User: What surface does this minibinder cover on its target, the putative HNH nuclease YajD?

Target: MTDTEAKKFYDSKAWQTKRIEILKRDRFECQDCRARIQKAVAEGKWLPEKEKKIARANQVHHIQELKEHPELALDNDNLISLCVRCHNIRHGRVPHKFKRKKKLASRERW

Starting binder: SEEEEEEEYPPFTEEEKELIIEAIRERPEDYAEWKKNSPYLSRSYRRFVLEALEKVKKELEELRQ

Here is the predicted structure of the unmutated complex.
């Protein structure tokens, strides 16, 4: 799938309808936040209060990338609801990772 | 910022609020799951979800009664 085809897909009625369906399926809960908390509970690990929160999901992410797997574009099992932060993490875009902004170490998390 | 707001942001849009209420109405079998996860939500989001669950539950009970 080309970049132009991907842009058309994300603008399509079919995608807009499916996106809402998936958000409803996931109860507007970020699934990666939920998984983090479930893992900590299963391991008996304590989490800071800020990490014990499920952020509201407002992104629907393709687990198998759209351009590489266009046949899975509307497959419910290939779609997951995420908050902005977890969505960026899955795309490999972690702000502190590439900016090396040492203020992180002194400021804690931006 | 030195503020320690633990609230969920950005705030809900009215469209999102309506979609959440619709989700609750459409799938009564999920009510327990919504409630089970609610303690992990931000304060304002948790409050909204719990109020929506109670609202829809009363609506359904009135239709049966």

Expert: It covers a stretch of loops and helices rich in arginine and lysine, with hydrophobic footholds at target Phe28 and Ile54. All structures and binding outcomes here are computed, and none has been measured. Each mutant of the binder is built on and compared with the baseline, the best design so far.

User: Does Glu33Gln improve affinity for the target?

Expert: No, predicted affinity drops. In the binder's third helix, Glu33 forms salt bridges with target Arg27 and Arg34. Glutamine still rests against Arg27, but both bridges go and the binder shifts, suggesting that the charge helps here.

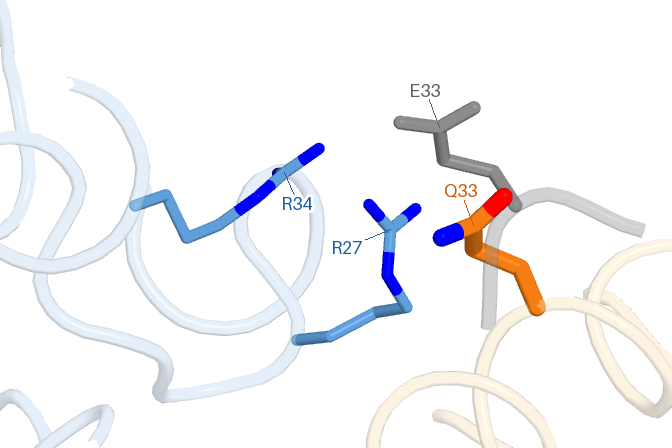
Glu33Gln, with the old side chain in gray, the new one in orange, and target Arg27 and Arg34 in blue. The close-ups each come from a single predicted structure, whose polar contacts are dashed; a bond that most other predictions lack is treated as absent in the text.

User: What does Arg43Ser do to the strength of the complex?

Expert: It strengthens the modelled complex and becomes the baseline. Neither residue at this fourth-helix position touches the target steadily, so contacts don't explain the gain. Shedding positive charge may help against such a basic surface.

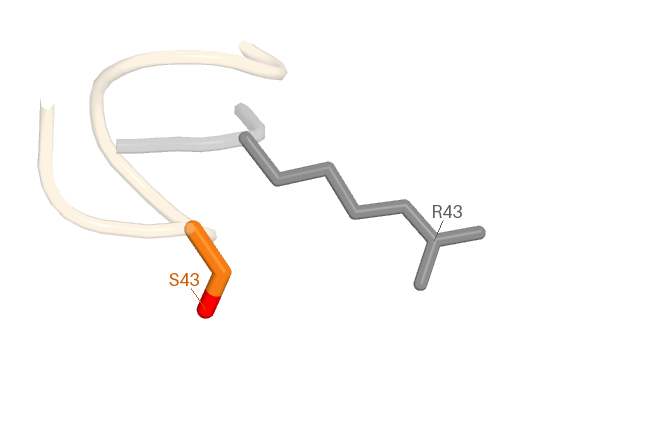
Arg43Ser, with no target residue near enough to draw.

User: Would Tyr40Leu be a step backward?

Expert: Yes, predicted binding worsens. Tyrosine in the third helix lies against target Ile37 and Ile54. Leucine keeps the packing and backbone hydrogen bond with Ile54 but misses Ile37, perhaps through shorter reach. The binder shifts, gaining some contacts but losing its bridge to target Arg34.

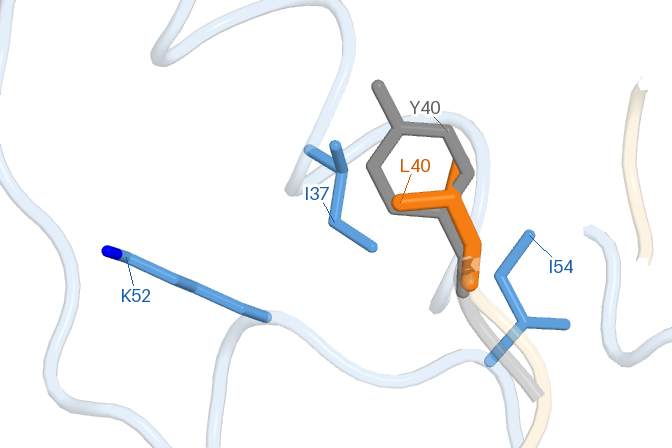
Tyr40Leu beside target Ile37, Lys52 and Ile54.

User: Is binding lost with Asn37Arg+Leu63Arg?

Expert: Yes, computed binding declines. In the third helix, Arg37 replaces a hydrogen bond to target Glu29 with a salt bridge, but approaches the like charge of target Arg34. The binder moves, and its Glu33 loses both bridges. Position 63, in the fourth helix, has no steady target contact, though either mutation could be responsible.

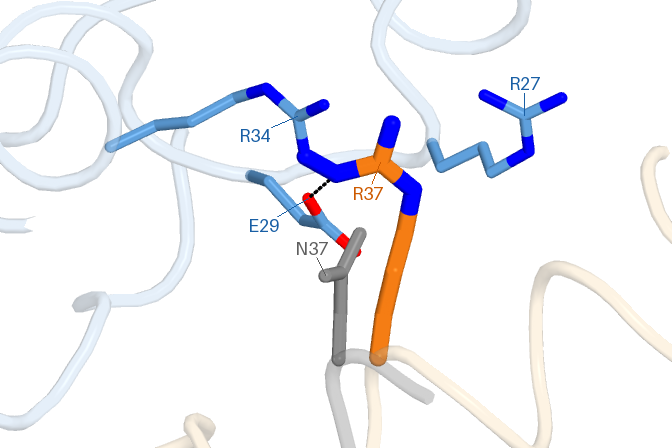
Asn37Arg among target Arg27, Glu29 and Arg34.

User: Could Phe12Leu+Glu33Thr give the binder a tighter hold?

Expert: No, a far looser hold is predicted. Loop residue 12 still contacts target Arg56, while threonine gives up the bridges to target Arg27 and Arg34, and the pose changes. That echoes Glu33Gln, but leucine may share the blame.

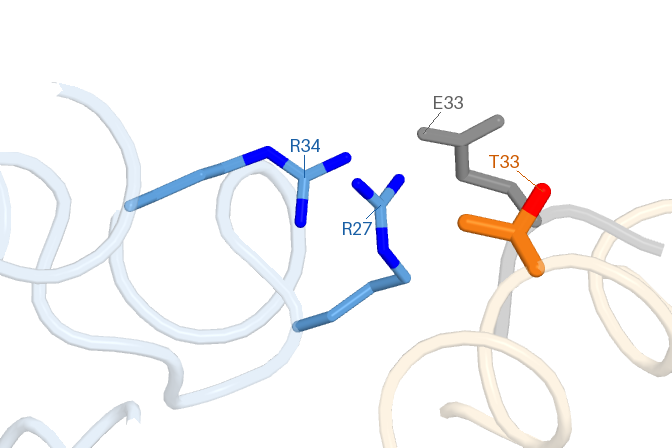
Glu33Thr beside target Arg27 and Arg34.

User: Does Pro10Trp+Ala23Gln improve affinity?

Expert: No, predicted affinity drops sharply. The binder's loop residue Pro10 makes a backbone hydrogen bond to target Arg56 and touches Asn58, while its second-helix Ala23 meets target Lys24. Larger side chains may not fit, but the mutant cannot be placed reliably, so its contacts are unknown.

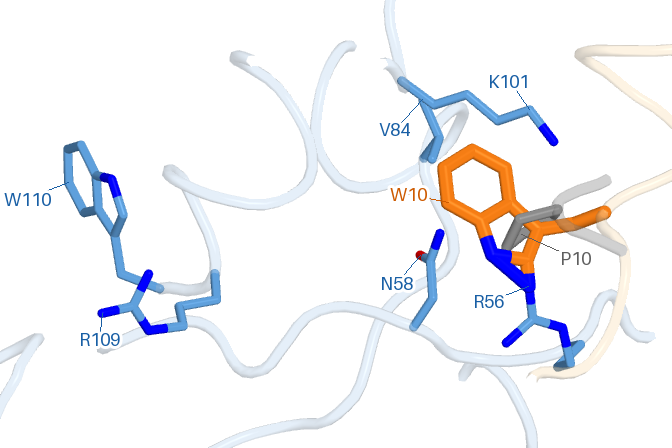
Pro10Trp with target residues including Arg56, Asn58 and Val84.

User: What does Phe12Met+Asn37Arg do to the complex?

Expert: It strengthens it in the prediction, and both mutations join the baseline. Methionine keeps the contact with target Arg56, and binder Arg37 again bridges to target Glu29 as binder Glu33 loses its bridges. Binder Ser42 gains a backbone hydrogen bond with target Ile54. Much of this also happens in the weaker Asn37Arg+Leu63Arg, so the partner mutation seems to matter, though neither is tested alone.

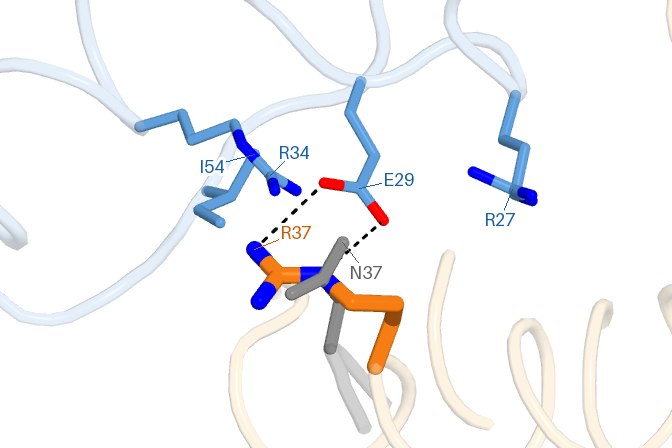
Asn37Arg with target Arg27, Glu29, Arg34 and Ile54.

User: Would Leu19Ile+Arg37Asn be a step backward?

Expert: Yes, modelled binding worsens. In the second helix, isoleucine touches target Ile20 and Phe28 as leucine does, though binder Glu22 stops packing against target Lys24. Asparagine returns the Glu29 salt bridge on the target to a hydrogen bond. Either change could carry the cost.

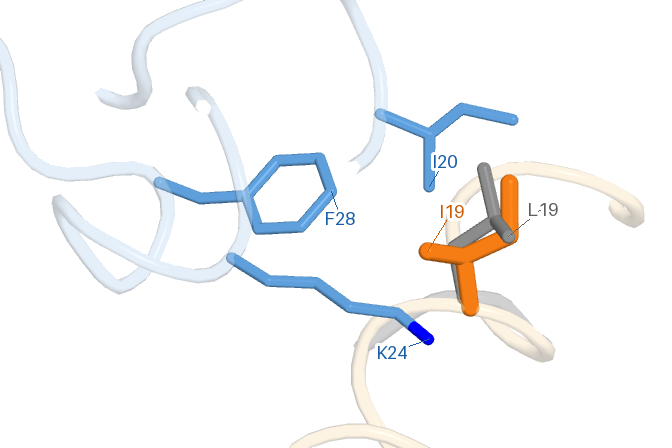
Leu19Ile beside target Ile20, Lys24 and Phe28.

User: Is binding lost with Glu6Asp?

Expert: No, it's predicted to be preserved, and the baseline stays. This first-helix glutamate only grazes target Lys50, and aspartate just brushes target Lys53, so there seems little to gain or lose.

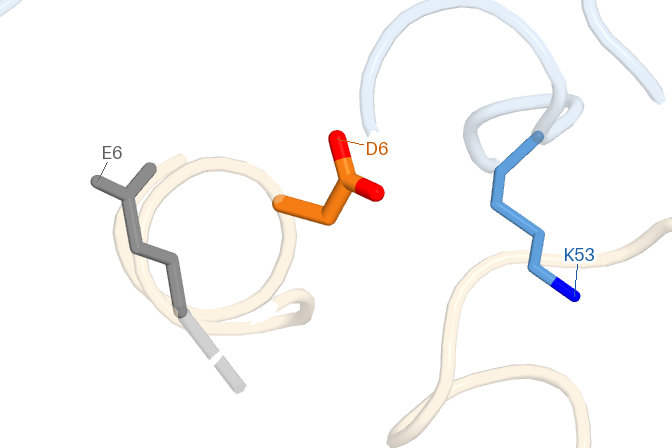
Glu6Asp near target Lys53, with the old binder laid onto the new pose.

User: Could Glu33Asn tighten the hold?

Expert: No, the computed hold is far looser. Although its bridges are gone in this baseline, binder Glu33 still leans on target Arg27. The shorter, neutral asparagine loses that contact, the binder shifts, and its Asp30 and Trp34 lose their interactions with Arg27 too. Glutamate may support this whole cluster.

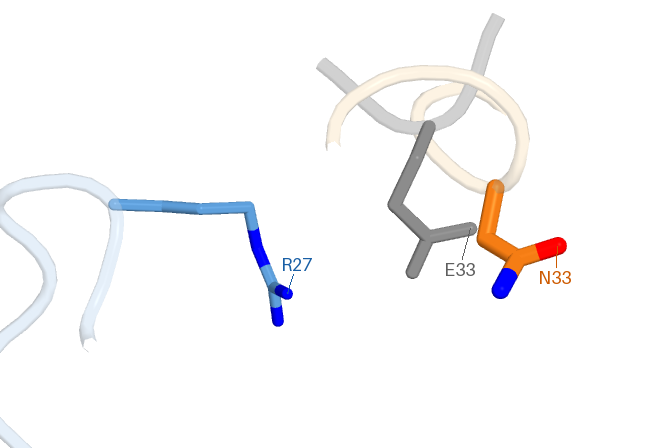
Glu33Asn beside target Arg27.

User: Does Ile20Met improve affinity?

Expert: No, predicted affinity falls steeply. The binder's second-helix Ile20 sits against target Phe28. Methionine keeps that contact and reaches target Arg56, but the binder's Leu41 parts from target Glu29 and its Ser42 loses the bond to target Ile54. A compact, branched shape may seat the binder better.

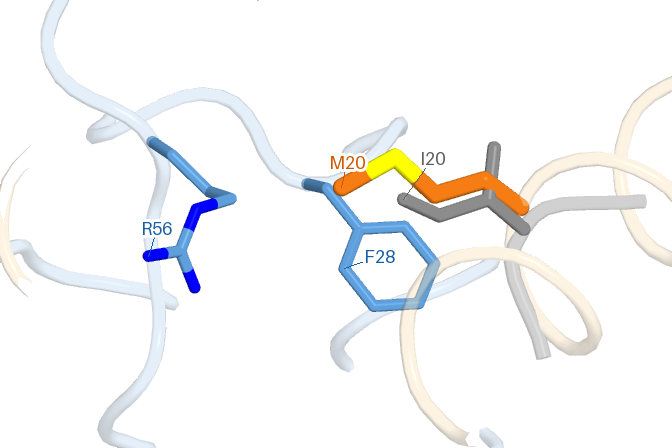
Ile20Met beside target Phe28 and Arg56.

User: What does Leu19Asn+Tyr45Gln do to the strength of the complex?

Expert: It greatly weakens the modelled complex. Asparagine still meets target Ile20 and Phe28. In the fourth helix, glutamine moves a hydrogen bond from the backbone of target Arg27 to that of Arg56 and loses the ring's packing on Phe28. The binder shifts. The missing ring is a plausible cause, but it isn't isolated.

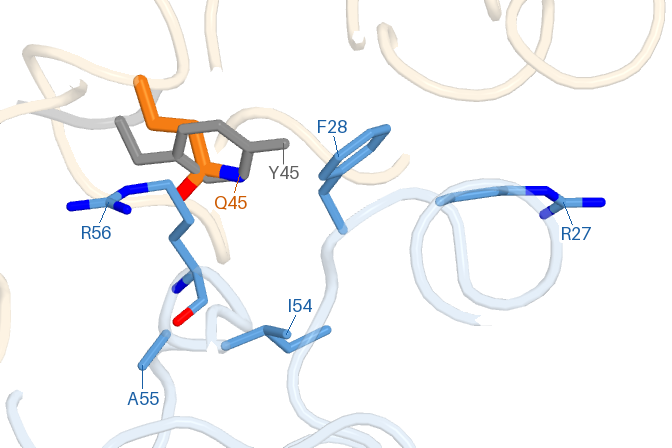
Tyr45Gln with target residues including Arg27, Phe28 and Arg56.

User: Would Leu19Gln be a step backward?

Expert: No, the prediction is more like standing still, and the baseline keeps leucine. Glutamine also lies against target Ile20 and Phe28, so its methylene groups may supply enough packing despite the polar tip.

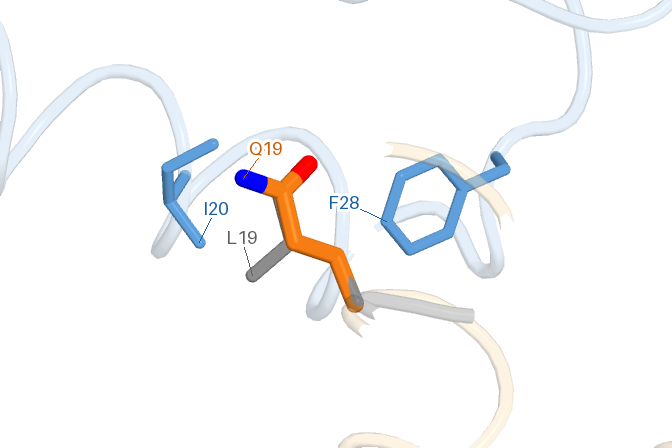
Leu19Gln beside target Ile20 and Phe28.

User: Is binding lost with Leu19Met+Ser42Tyr?

Expert: Yes, computed binding declines severely. Methionine retains leucine's partners, but tyrosine in the loop loses serine's backbone hydrogen bond with target Ile54 and only skims the surface. The binder shifts, and its Asp30 bridge to target Arg27 breaks. Bulk may disturb the backbone pairing, though methionine could contribute.

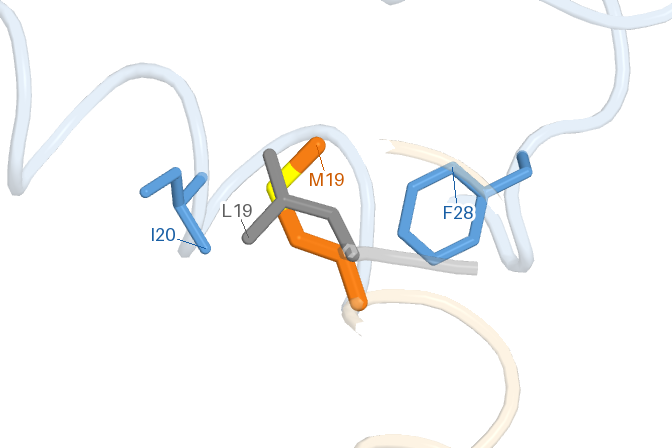
Leu19Met beside target Ile20 and Phe28.

User: Could Leu19Ile+Arg37Gln give a tighter hold?

Expert: No, a much looser one is expected. Isoleucine adds contact with target Lys24, but glutamine cannot form the salt bridge to target Glu29, and binder Asp30 loses its bridge as well. Both mutants that remove Arg37 also carry Leu19Ile, so the effects remain entangled.

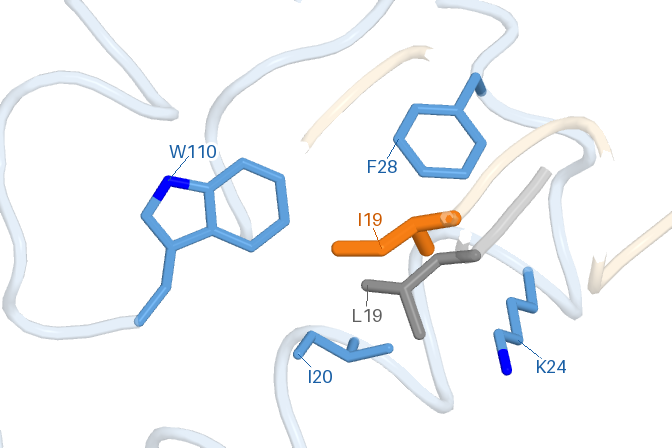
Leu19Ile with target Ile20, Lys24, Phe28 and Trp110.

User: Does Ile20Glu+Leu41Pro improve affinity?

Expert: No, predicted affinity plunges. In the baseline, binder Ile20 covers target Phe28, and loop residue Leu41 touches target Glu29 and Ile54. No dependable arrangement emerges for the mutant. Charge against an aromatic ring and proline's backbone restriction are both possible reasons.

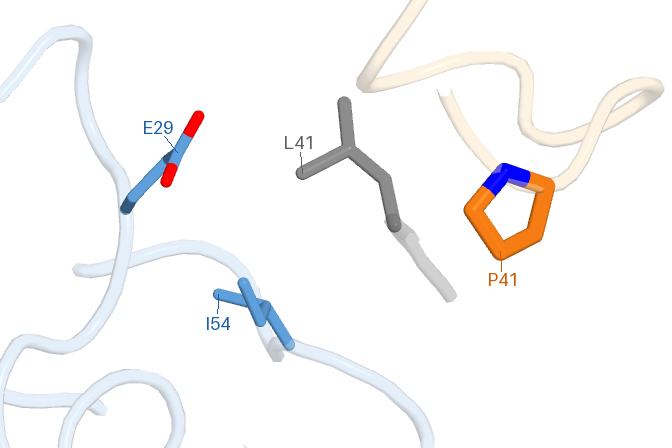
Leu41Pro near target Glu29 and Ile54, with the mutant laid onto the earlier design's pose.

User: What does Tyr45Phe+Glu51Lys do to the complex?

Expert: It strengthens the computed complex and becomes the baseline. Phenylalanine gives up the hydrogen bond to target Arg27, keeps Phe28 and Arg56, and adds target Ala55, suggesting that the hydroxyl is dispensable. Position 51, in the same helix, makes no steady target contact either way, but the credit belongs to the pair.

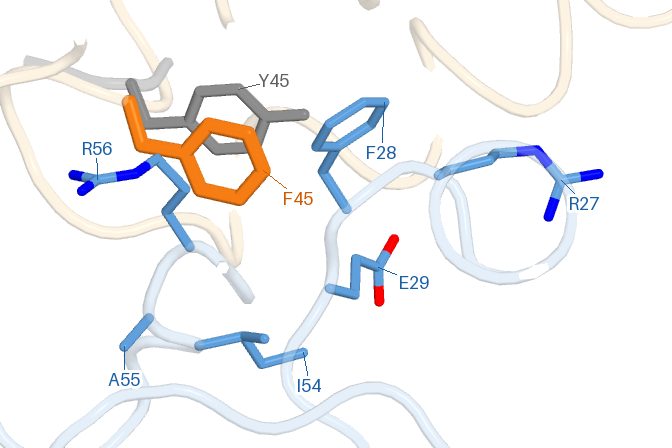
Tyr45Phe with target residues including Arg27, Phe28, Ala55 and Arg56.

User: Would Leu41Ala be a step backward?

Expert: Yes, predicted binding worsens greatly. Leucine spans target Glu29 and Ile54, whereas alanine hardly reaches Ile54. The binder resettles, and its Asp30 and Glu33 lose interactions with target Arg27. Leucine's bulk probably anchors this loop.

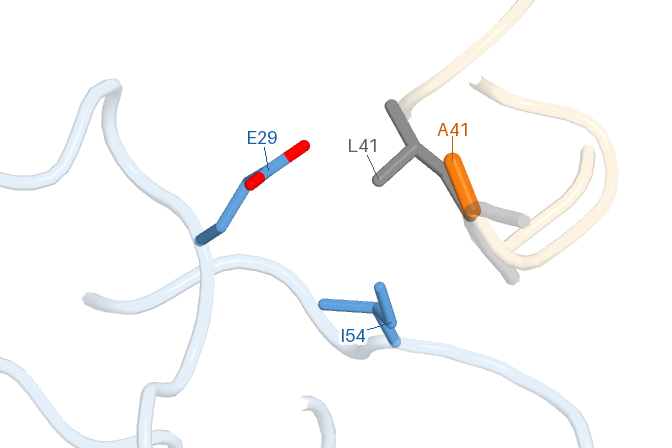
Leu41Ala beside target Glu29 and Ile54.

User: Is binding lost with Glu7Met+Asp30Met?

Expert: No, modelled binding is preserved, and the baseline is unchanged. First-helix residue 7 pairs with target Phe98 through its backbone, which methionine also does. In the third helix, Met30 exchanges the salt bridge to target Arg27 for a backbone hydrogen bond to it and packing on target Arg25 and Arg27. Gains and losses appear to balance.

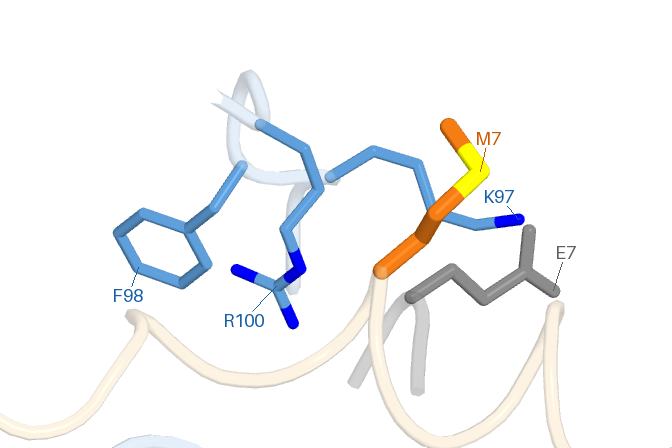
Glu7Met beside target Lys97, Phe98 and Arg100.

User: Which design comes out best overall?

Expert: The one carrying Phe12Met+Asn37Arg+Arg43Ser+Tyr45Phe+Glu51Lys. It is predicted to bind far better than the start, with a confidently modelled interface.

Final binder: SEEEEEEEYPPMTEEEKELIIEAIRERPEDYAEWKKRSPYLSSSFRRFVLKALEKVKKELEELRQ

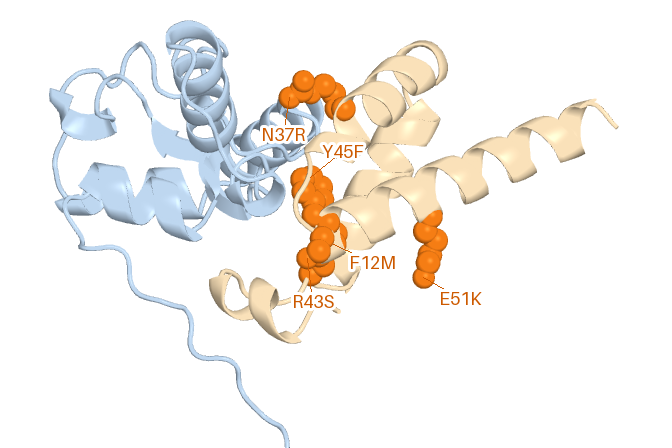
The final complex, with the target in pale blue, the binder in pale orange, and side chains that differ from the start as orange spheres.

User: What does this target want from a binder?

Expert: The predictions favor a well-fitted hydrophobic centre: branched binder Ile20 on target Phe28, a full-sized Leu41 against target Glu29 and Ile54, and an aromatic ring at binder position 45 on target Phe28, Ala55 and Arg56. Beside it, they favor keeping binder Tyr40 and Ser42, whose backbones pair with target Ile54, and binder Pro10 and Met12 at target Arg56.

Around that centre, the favored design answers the target's charges. Binder Glu16 meets target Arg56, Glu22 and Glu26 meet target Lys24, Asp30 and Glu33 meet target Arg27, and Arg37 meets target Glu29. Of these, only Glu33 is tested alone. Serine is also preferred to arginine at binder position 43, outside the direct contacts, while positions 6, 7, 19 and 30 tolerate some change.

The predictions argue against shrinking binder Leu41 or Tyr40, putting methionine at position 20, or replacing Glu33 with a neutral amide. Less certainly, because the mutations come in pairs, they discourage bulk at positions 10, 23 and 42, charge at 20, proline at 41, and losing the ring at 45.